# Fitting a helical minibinder to the sheet of a Bordetella DUF3168 protein

An exposed β-sheet poses an awkward chemical problem. On this DUF3168 domain-containing protein from Bordetella, aromatic side chains lie among charged ones, with acidic loops nearby. A binder has to cover the greasy patches without stranding polar groups that were content in water.

The target sequence: MNQWEVQVAIYQRLTTDAPVVSLVGTRVYDDVPQNTVFPYIVIGEASAVEWSQDCGLGADTDVVIHVWDRPSQAGGPQGRKRTKQILQAVYESLHRYNLPIDDTYCVDLQATFQETFLDPDGITRHGVIRFRLLTTYS

The starting binder, a helical protein of 73 residues: RRFLRLNRKEAIEEFWAIFGGALKTYAKHYGADSEFGKFAKSKSPEEKEEFYELMAKYHPEVVKRFEEFYNVQ

Co-folded model of the target and the binder:
């Protein structure tokens, strides 16, 4: 199972897809730097289980992508607008995309869960989107 | 699948799968001496349930919407 190659492939896609880049630039991380600038995206650690088909062996990979944002003003519907725009851009960038991954065929890539939250501090917005990636090695 | 009714044990696992990746960010946002900061340093085998409880305490709307989505018991 090639969890690192999956994370690299997602990173490369999100940092080169113009709608995503227009919102977060290249601020896509697996380990968030100190004093990073909002908004930014975090690629969560990929988790995979073996997946078998009649034609070969593959992986069923779960990846969660996080969006963090702090607009200049406190909460409300307008305050979550940019977070929702970033989630939509990530969704469109990856959902059903034939993701190029070293030595692996992307069978399917689907968003399975997404939500946005205003944290209780009244200023931090958190978006999550979960993907299921099916791959085969043959 | 996501329309299954989750018991508590299943909810703890599924919640961790979705939100566990936010732990480092919450530890940073609340500080190293916060409950999140202290939890992030812990390597307890029960950390998924403790994380769920911390999130219920500090981010109840996140837990509420998760439990509504998964129809948690």
């Amino acid at each position: 199972m090639n969890q690192w190659e999956v994370q690299v492939a997602i990173y490369q896609r999100l940092t080169t897809d113009a709608p995503v880049v227009s919102l977060v630039g290249t601020r896509v991380y697996d380990d968030v730097p100190q004093n990073t600038v909002f908004p930014y995206i975090v690629i969560g650690e990929a988790s995979a289980v073996e997946w078998s088909q009649d034609c070969g062996l593959g992986a069923d990979t779960d990846v969660v992508i996080h969006v963090w944002d702090r607009p200049s003003q406190a909460g409300g519907p307008q305050g979550r607008k940019r977070t929702k725009q970033i989630l939509q851009a990530v969704y469109e960038s990856l959902h059903r995309y034939n993701l190029p991954i070293d030595d692996t065929y992307c069978v399917d890539l689907q968003a399975t869960f997404q939500e946005t939250f205003l944290d209780p501090d009244g200023i931090t917005r958190h978006g999550v989107i979960r993907f299921r990636l099916l791959t085969t090695y043959s | 699948r996501r329309f299954l009714r989750l018991n508590r044990k299943e909810a703890i696992e599924e919640f961790w799968a979705i939100f566990g990746g936010a732990l480092k960010t919450y530890a940073k946002h609340y500080g190293a001496d916060s409950e999140f900061g202290k939890f992030a340093k812990s390597k307890s085998p029960e950390e998924k349930e403790e994380f769920y409880e911390l999130m219920a305490k500090y981010h109840p709307e996140v837990v509420k919407r998760f439990e509504e989505f998964y129809n948690v018991q």

All structures and outcomes here were computed, and none was measured at the bench. A script chose the mutations, always in the binder, and each design was compared with the reference, the leading design at that point. Mutations came in pairs, so assigning an effect to either one is an inference.

## 1. A17->L and F19->M

This design was predicted to bind more weakly than the starting reference. Both mutations lay in helix 1. Leucine at 17 only grazed the target, much as alanine had. F19 had rested against the target's F117 and V128, whereas methionine met H126 instead. Giving up that hydrophobic fit was a plausible cost.

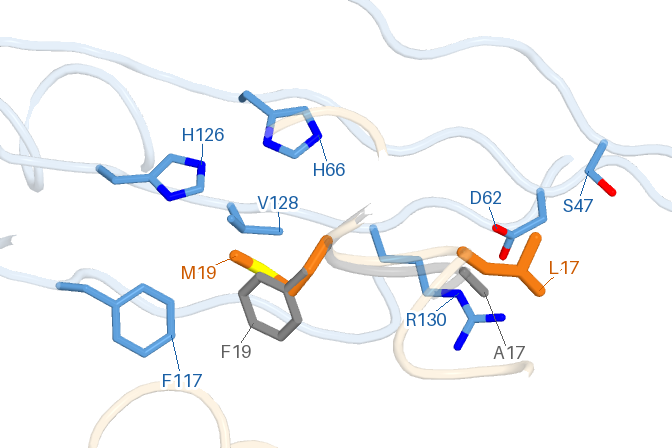
F19->M and A17->L near the target's F117, H126, V128 and R130, with old side chains gray, new ones orange and target residues blue. The close-ups each come from a single predicted structure, whose polar contacts are dashed; the discussion ignores those that don't recur across predictions.

## 2. A17->P and I18->R

The pair was predicted to bind far more weakly, and the binder could not be placed with confidence. Chemistry suggested two hazards. Proline disrupts a helix's backbone hydrogen bonds, and arginine put a positive charge where I18 had lain against the target's F113 and positively charged R130.

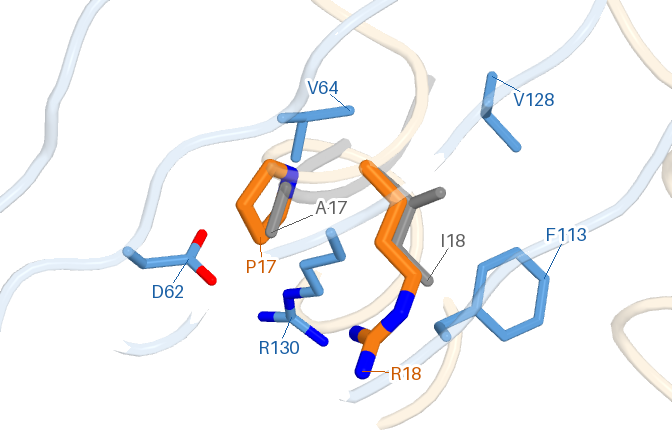
I18->R and A17->P, laid onto the earlier design's pose, near the target's V64, F113, V128 and R130.

## 3. R2->E and K28->M

Predicted binding was about the same, and the reference stayed. Loop position 2 had no lasting contact with the target either way. In helix 1, K28 had hydrogen-bonded to the backbone of the target's P33, while methionine leaned on the target's V32, perhaps an even trade of polar for nonpolar contact.

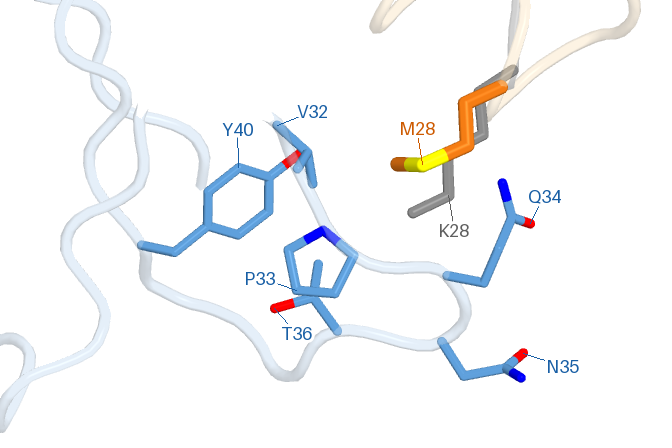
K28->M beside the target's V32, P33 and Q34.

## 4. A17->S and H29->Q

Weaker binding was predicted here. Serine gained a hydrogen bond to the target's R130, and glutamine, further along helix 1, made one to the target's Y40. However, H29's contact with the target's W68 disappeared. Exposed hydrogen bonds compete with water and may not repay the loss of cover over an aromatic ring.

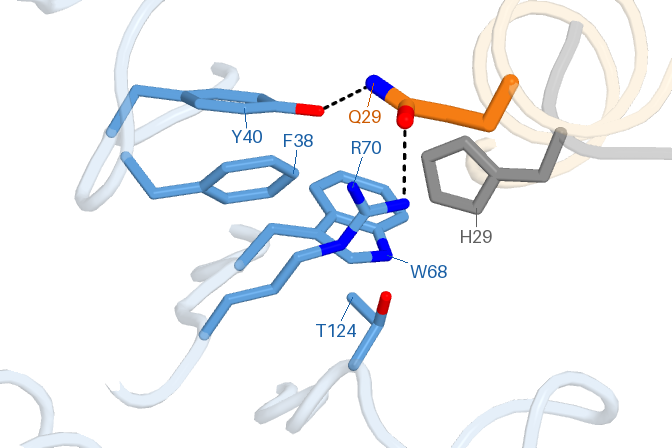
H29->Q among the target's F38, Y40 and W68.

## 5. A17->W and H29->K

This variant was expected to bind much more weakly, with no reliable placement on the target. A17 had only skimmed the target's D62, V64 and R130, but there may have been too little room for tryptophan. Lysine also brought a charge to the position beside the target's W68.

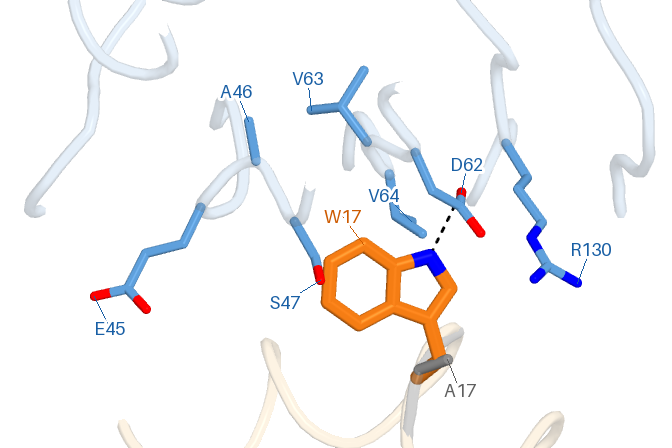
A17->W near the target's D62, V64 and R130.

## 6. E14->N and Y70->K

Predicted binding weakened sharply. E14 in helix 1 had formed a salt bridge with the target's R130, which asparagine reduced to a neutral hydrogen bond. In helix 4, Y70 had touched the target's F113, while lysine sat close to R130 instead. That arginine thus lost a negative partner and acquired a positive neighbor.

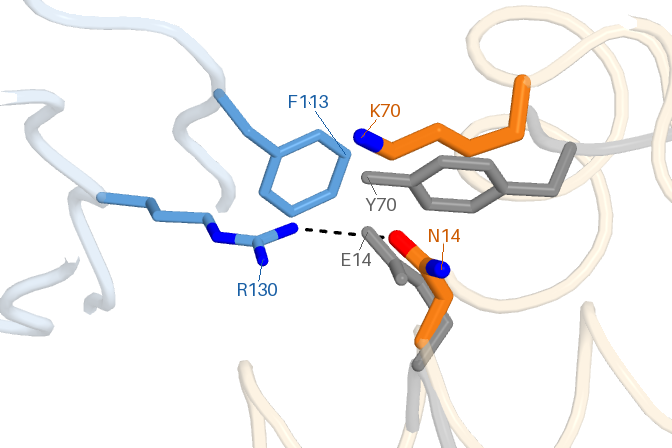
Y70->K and E14->N with the target's F113 and R130.

## 7. Y26->V and R65->K

These mutations left predicted binding roughly unchanged and were not kept. Valine in helix 1 still touched the target's W68 but lacked Y26's hydrogen bond to the target's H126. Lysine in helix 4 preserved the salt bridge to the target's E115, lost contact with F117 and moved its backbone hydrogen bond from T116 to Q114. The binder's Y30 newly engaged the target's D119, possibly compensating.

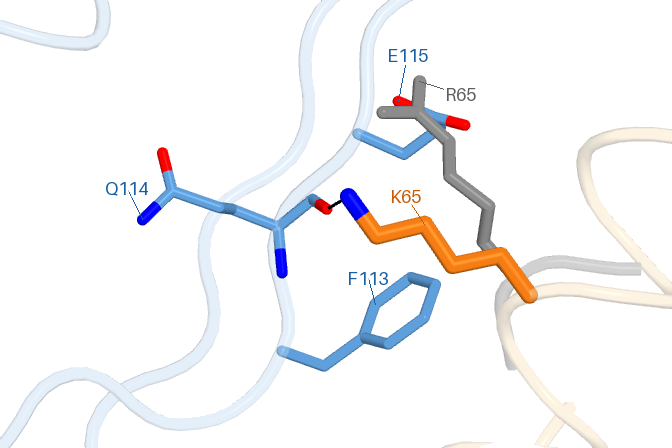
R65->K by the target's F113, Q114 and E115, with the old binder laid onto the new pose.

## 8. F3->H and F69->H

This design was predicted to bind more tightly and became the reference. Loop position 3 made no regular target contact before or after. In helix 4, histidine retained F69's contact with the target's F113 and added a hydrogen bond to the backbone of T112. A ring with polar nitrogens seemed to suit this mixed surface. The binder's Y26 and Y30 also gained hydrogen bonds to the target's D119 and D121, respectively, though H59 and R65 lost some contacts.

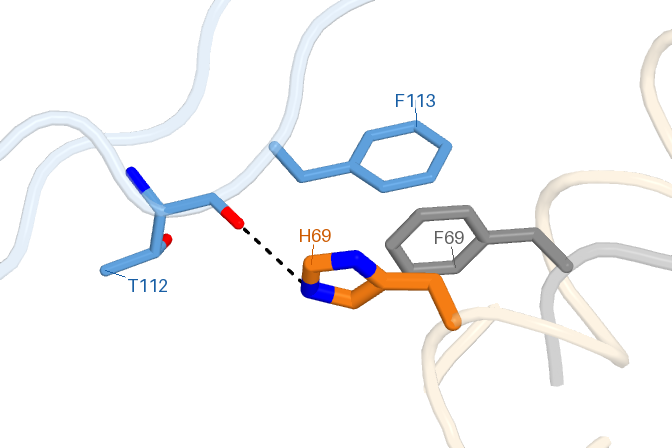
F69->H beside the target's T112 and F113.

## 9. H29->D and H69->Q

Against the new reference, the prediction was for weaker binding. H29 had been touching the target's F38 and W68 and hydrogen-bonding to Y40, and aspartate held none of these contacts. Glutamine at 69 kept the bond to the target's T112 backbone but let go of F113. Both mutations withdrew a ring from aromatic neighbors, a likely reason for the loss.

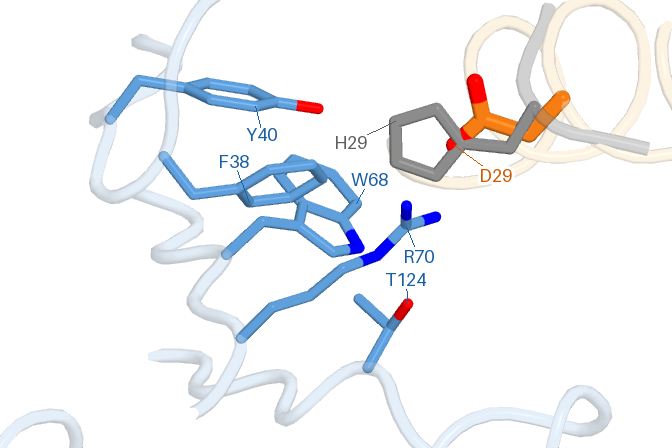
H29->D near the target's F38, Y40 and W68.

## 10. L23->A and Y58->R

Tighter binding was predicted, and both mutations were carried forward. Neither new residue had a persistent target contact. L23 in helix 1 had had none either, and Y58 in helix 3 had actually touched the target's P120. Elsewhere, the binder's H59 returned to the target's D119 and P120, and F19 reached the target's E115. The binder may have settled differently, but the contacts did not clearly explain the gain.

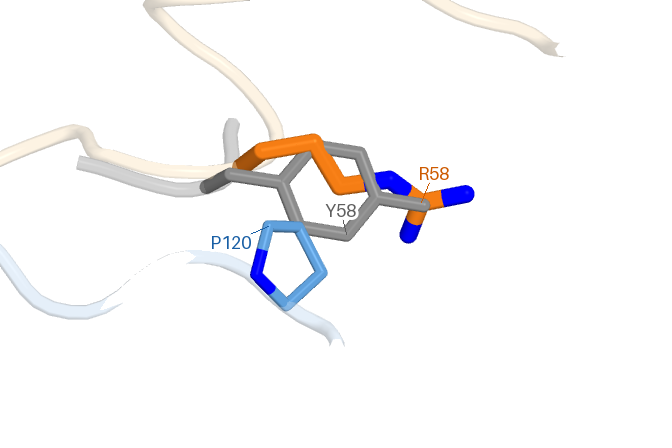
Y58->R near the target's P120.

## 11. A22->N and H69->F

The resulting binder was predicted to bind more weakly. Asparagine in helix 1 stayed against the target's W68 and added hydrogen bonds to it and to H66, though burying an amide costs it its water. Restoring phenylalanine at 69 kept contact with the target's F113 but removed the bond to the T112 backbone, consistent with that bond having helped in design 8.

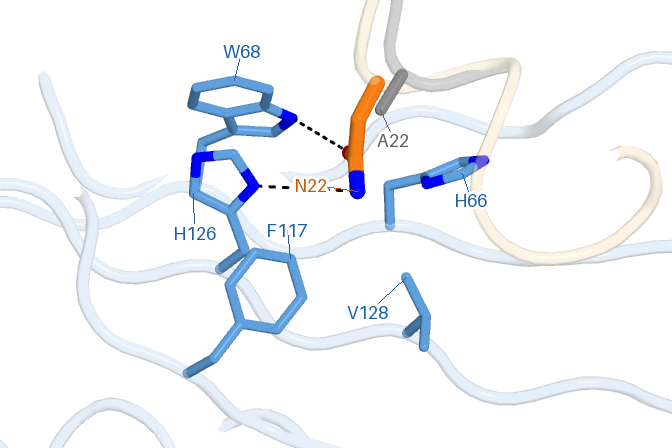
A22->N beside the target's H66 and W68.

## 12. E14->S and R65->E

Here predicted binding grew weaker. Serine could hydrogen-bond to the target's R130 but could not replace E14's salt bridge. Glutamate at 65 turned attraction to the target's E115 into a meeting of like charges. Either electrostatic loss could have accounted for the outcome.

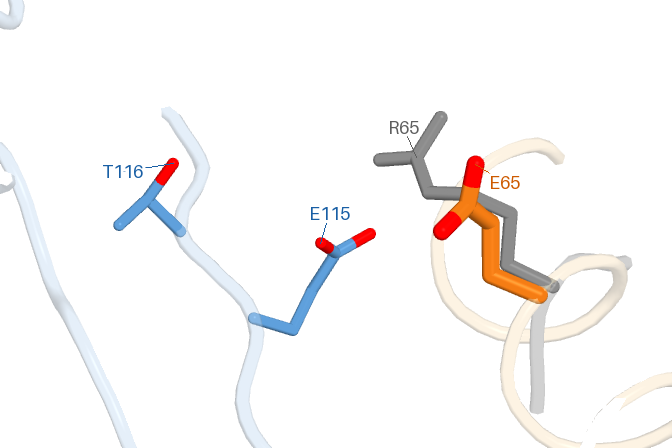
R65->E next to the target's E115 and T116.

## 13. A17->M and F66->M

With two new methionines, the design was expected to bind less tightly. M17 merely brushed the target's S47, D62, V64 and R130. In helix 4, M66 touched the target's F113, as F66 had. The contacts changed too little to explain the result, although a flexible chain may fit F113 less well than a ring.

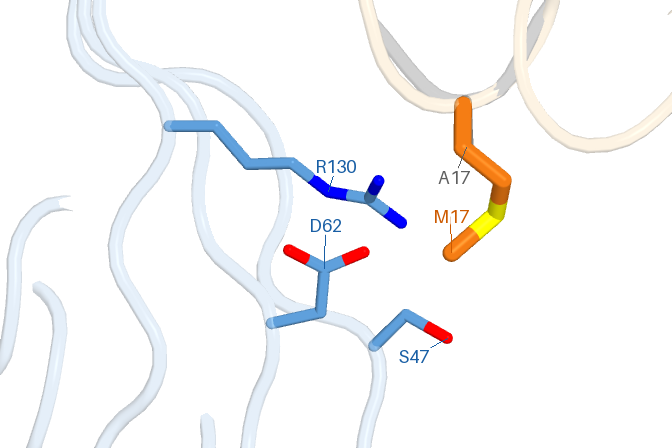
A17->M near the target's S47, D62 and R130.

## 14. V62->I and R65->K

These conservative mutations in helix 4 weakened predicted binding. Isoleucine still met the target's E115 and F117, and lysine still paired with E115. However, the binder's F19, H59 and Y70 lost their respective contacts with the target's E115, P120 and F113. Since R65->K had been part of a neutral pair in design 7, the extra bulk at 62 was a suspect, though the reference had changed in between.

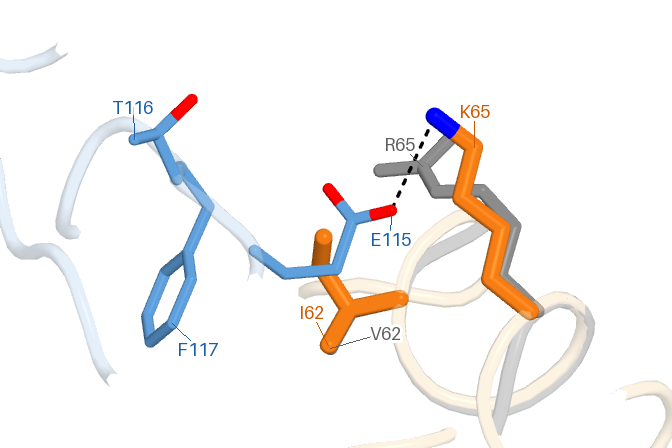
V62->I and R65->K against the target's E115, T116 and F117.

## 15. E14->W and T25->Q

A large loss in predicted binding followed. Tryptophan lay against the target's R130 but offered no counter-charge. Glutamine in helix 1 kept T25's contact with the target's W68, reached V32 and hydrogen-bonded to Y40, while the binder's Y26 lost its bond to the target's H126. The broken salt bridge was the likelier culprit.

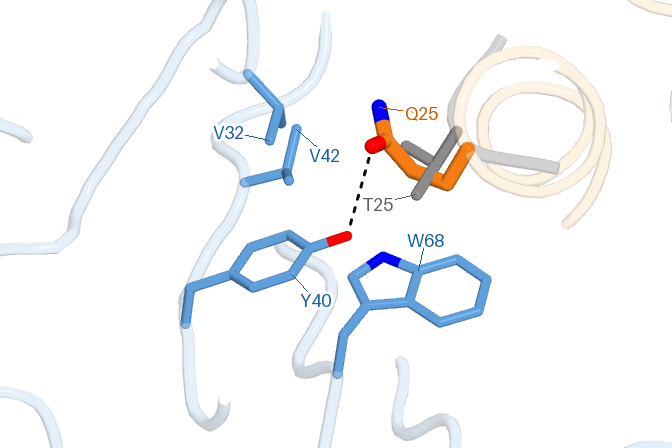
T25->Q among the target's V32, Y40 and W68.

## 16. E14->I and Y26->F

This pair was predicted to bind far more weakly. Isoleucine made only glancing contact with the target's R130. Phenylalanine stayed against the target's W68 and D119 but, lacking a hydroxyl, lost the hydrogen bonds to D119 and H126. A design with valine at 26 had been tolerated earlier, which cast more suspicion on position 14.

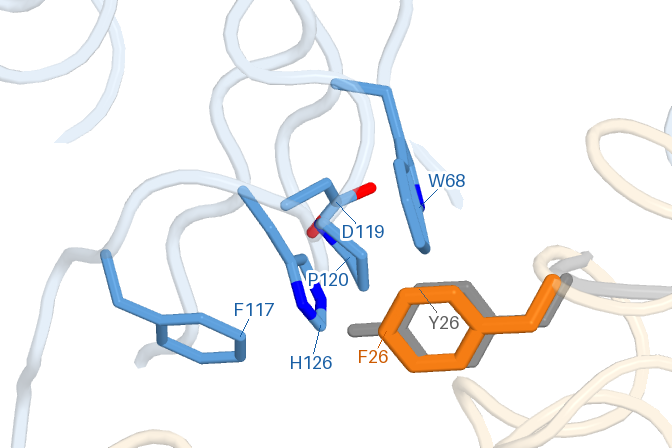
Y26->F with the target's W68, D119 and H126.

## 17. R1->N and R65->Y

The mutations led to weaker predicted binding. Asparagine at the N-terminus removed a positive side chain from near the target's R132, which should have been harmless or helpful. Tyrosine at 65 lay against the target's F113 and E115 but gave up the salt bridge to the latter. Charge apparently mattered more here than added surface.

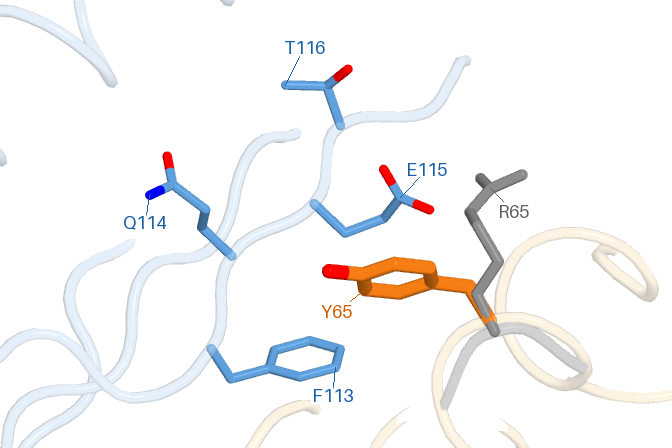
R65->Y beside the target's F113 and E115.

## 18. H29->I and N71->Q

This design was predicted to bind more tightly and took over as the reference. Loop position 71 had no sustained target contact with either residue. Isoleucine at 29 kept contact with the target's F38 and W68 while giving up Y40, hydrogen bond included. The binder's T25 now touched Y40, and the backbone of K28 bonded to the target's Q34. A nonpolar side chain probably suited this aromatic corner, where designs with glutamine, lysine or aspartate had all lost ground.

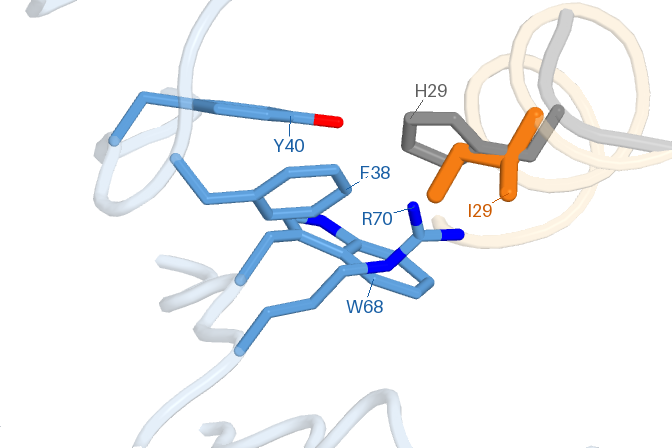
H29->I among the target's F38, Y40 and W68.

## 19. Y26->M and Y30->F

Replacing these helix 1 tyrosines gave a design predicted to bind more weakly. Methionine kept contact with the target's W68 but lost D119. Phenylalanine lay against the target's D119 and D121 but could not make Y30's hydrogen bonds to them or to T124. The acidic loop was left without either hydroxyl, a plausible penalty.

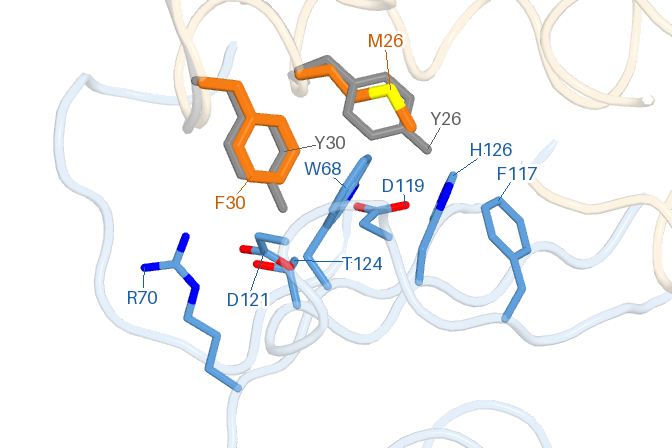
Y30->F and Y26->M near the target's W68, D119, D121 and T124.

## What this target wants from a binder

Design 18 was the best overall, carrying F3->H, L23->A, H29->I, Y58->R, F69->H and N71->Q. It was predicted to bind far more tightly than the starting binder, with a confidently modelled interface.

Its sequence: RRHLRLNRKEAIEEFWAIFGGAAKTYAKIYGADSEFGKFAKSKSPEEKEEFYELMAKRHPEVVKRFEEHYQVQ

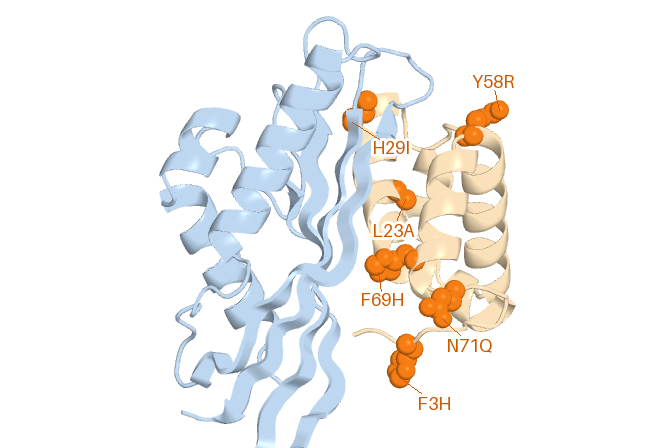
The final complex, with the target pale blue, the binder pale orange and side chains that differ from the start as orange spheres.

The predictions favored largely nonpolar cover from helices 1 and 4. The binder's I18, F19, V62, F66 and Y70 lay over the target's patch of F113, F117 and V128. Its A22, T25, Y26 and I29 surrounded the target's W68, with a hydrophobic side chain preferred at 29.

Around that core, they favored matched polar partners. The binder needed glutamate at 14 for the target's R130, and a positive residue at 65 for the target's E115. Histidine at 69 served both the target's F113 and its T112 backbone, while the hydroxyls of binder tyrosines 26 and 30, perhaps especially 30, suited the target's loop from D119 to T124.

What they disfavored, bearing in mind that no mutation was tested alone, was breaking those salt bridges, placing like charges together, and exchanging aromatic contact for an exposed hydrogen bond. Every design that replaced E14 or A17 was predicted to bind more weakly, so the predictions favored keeping the charge at 14 and the small alanine at 17.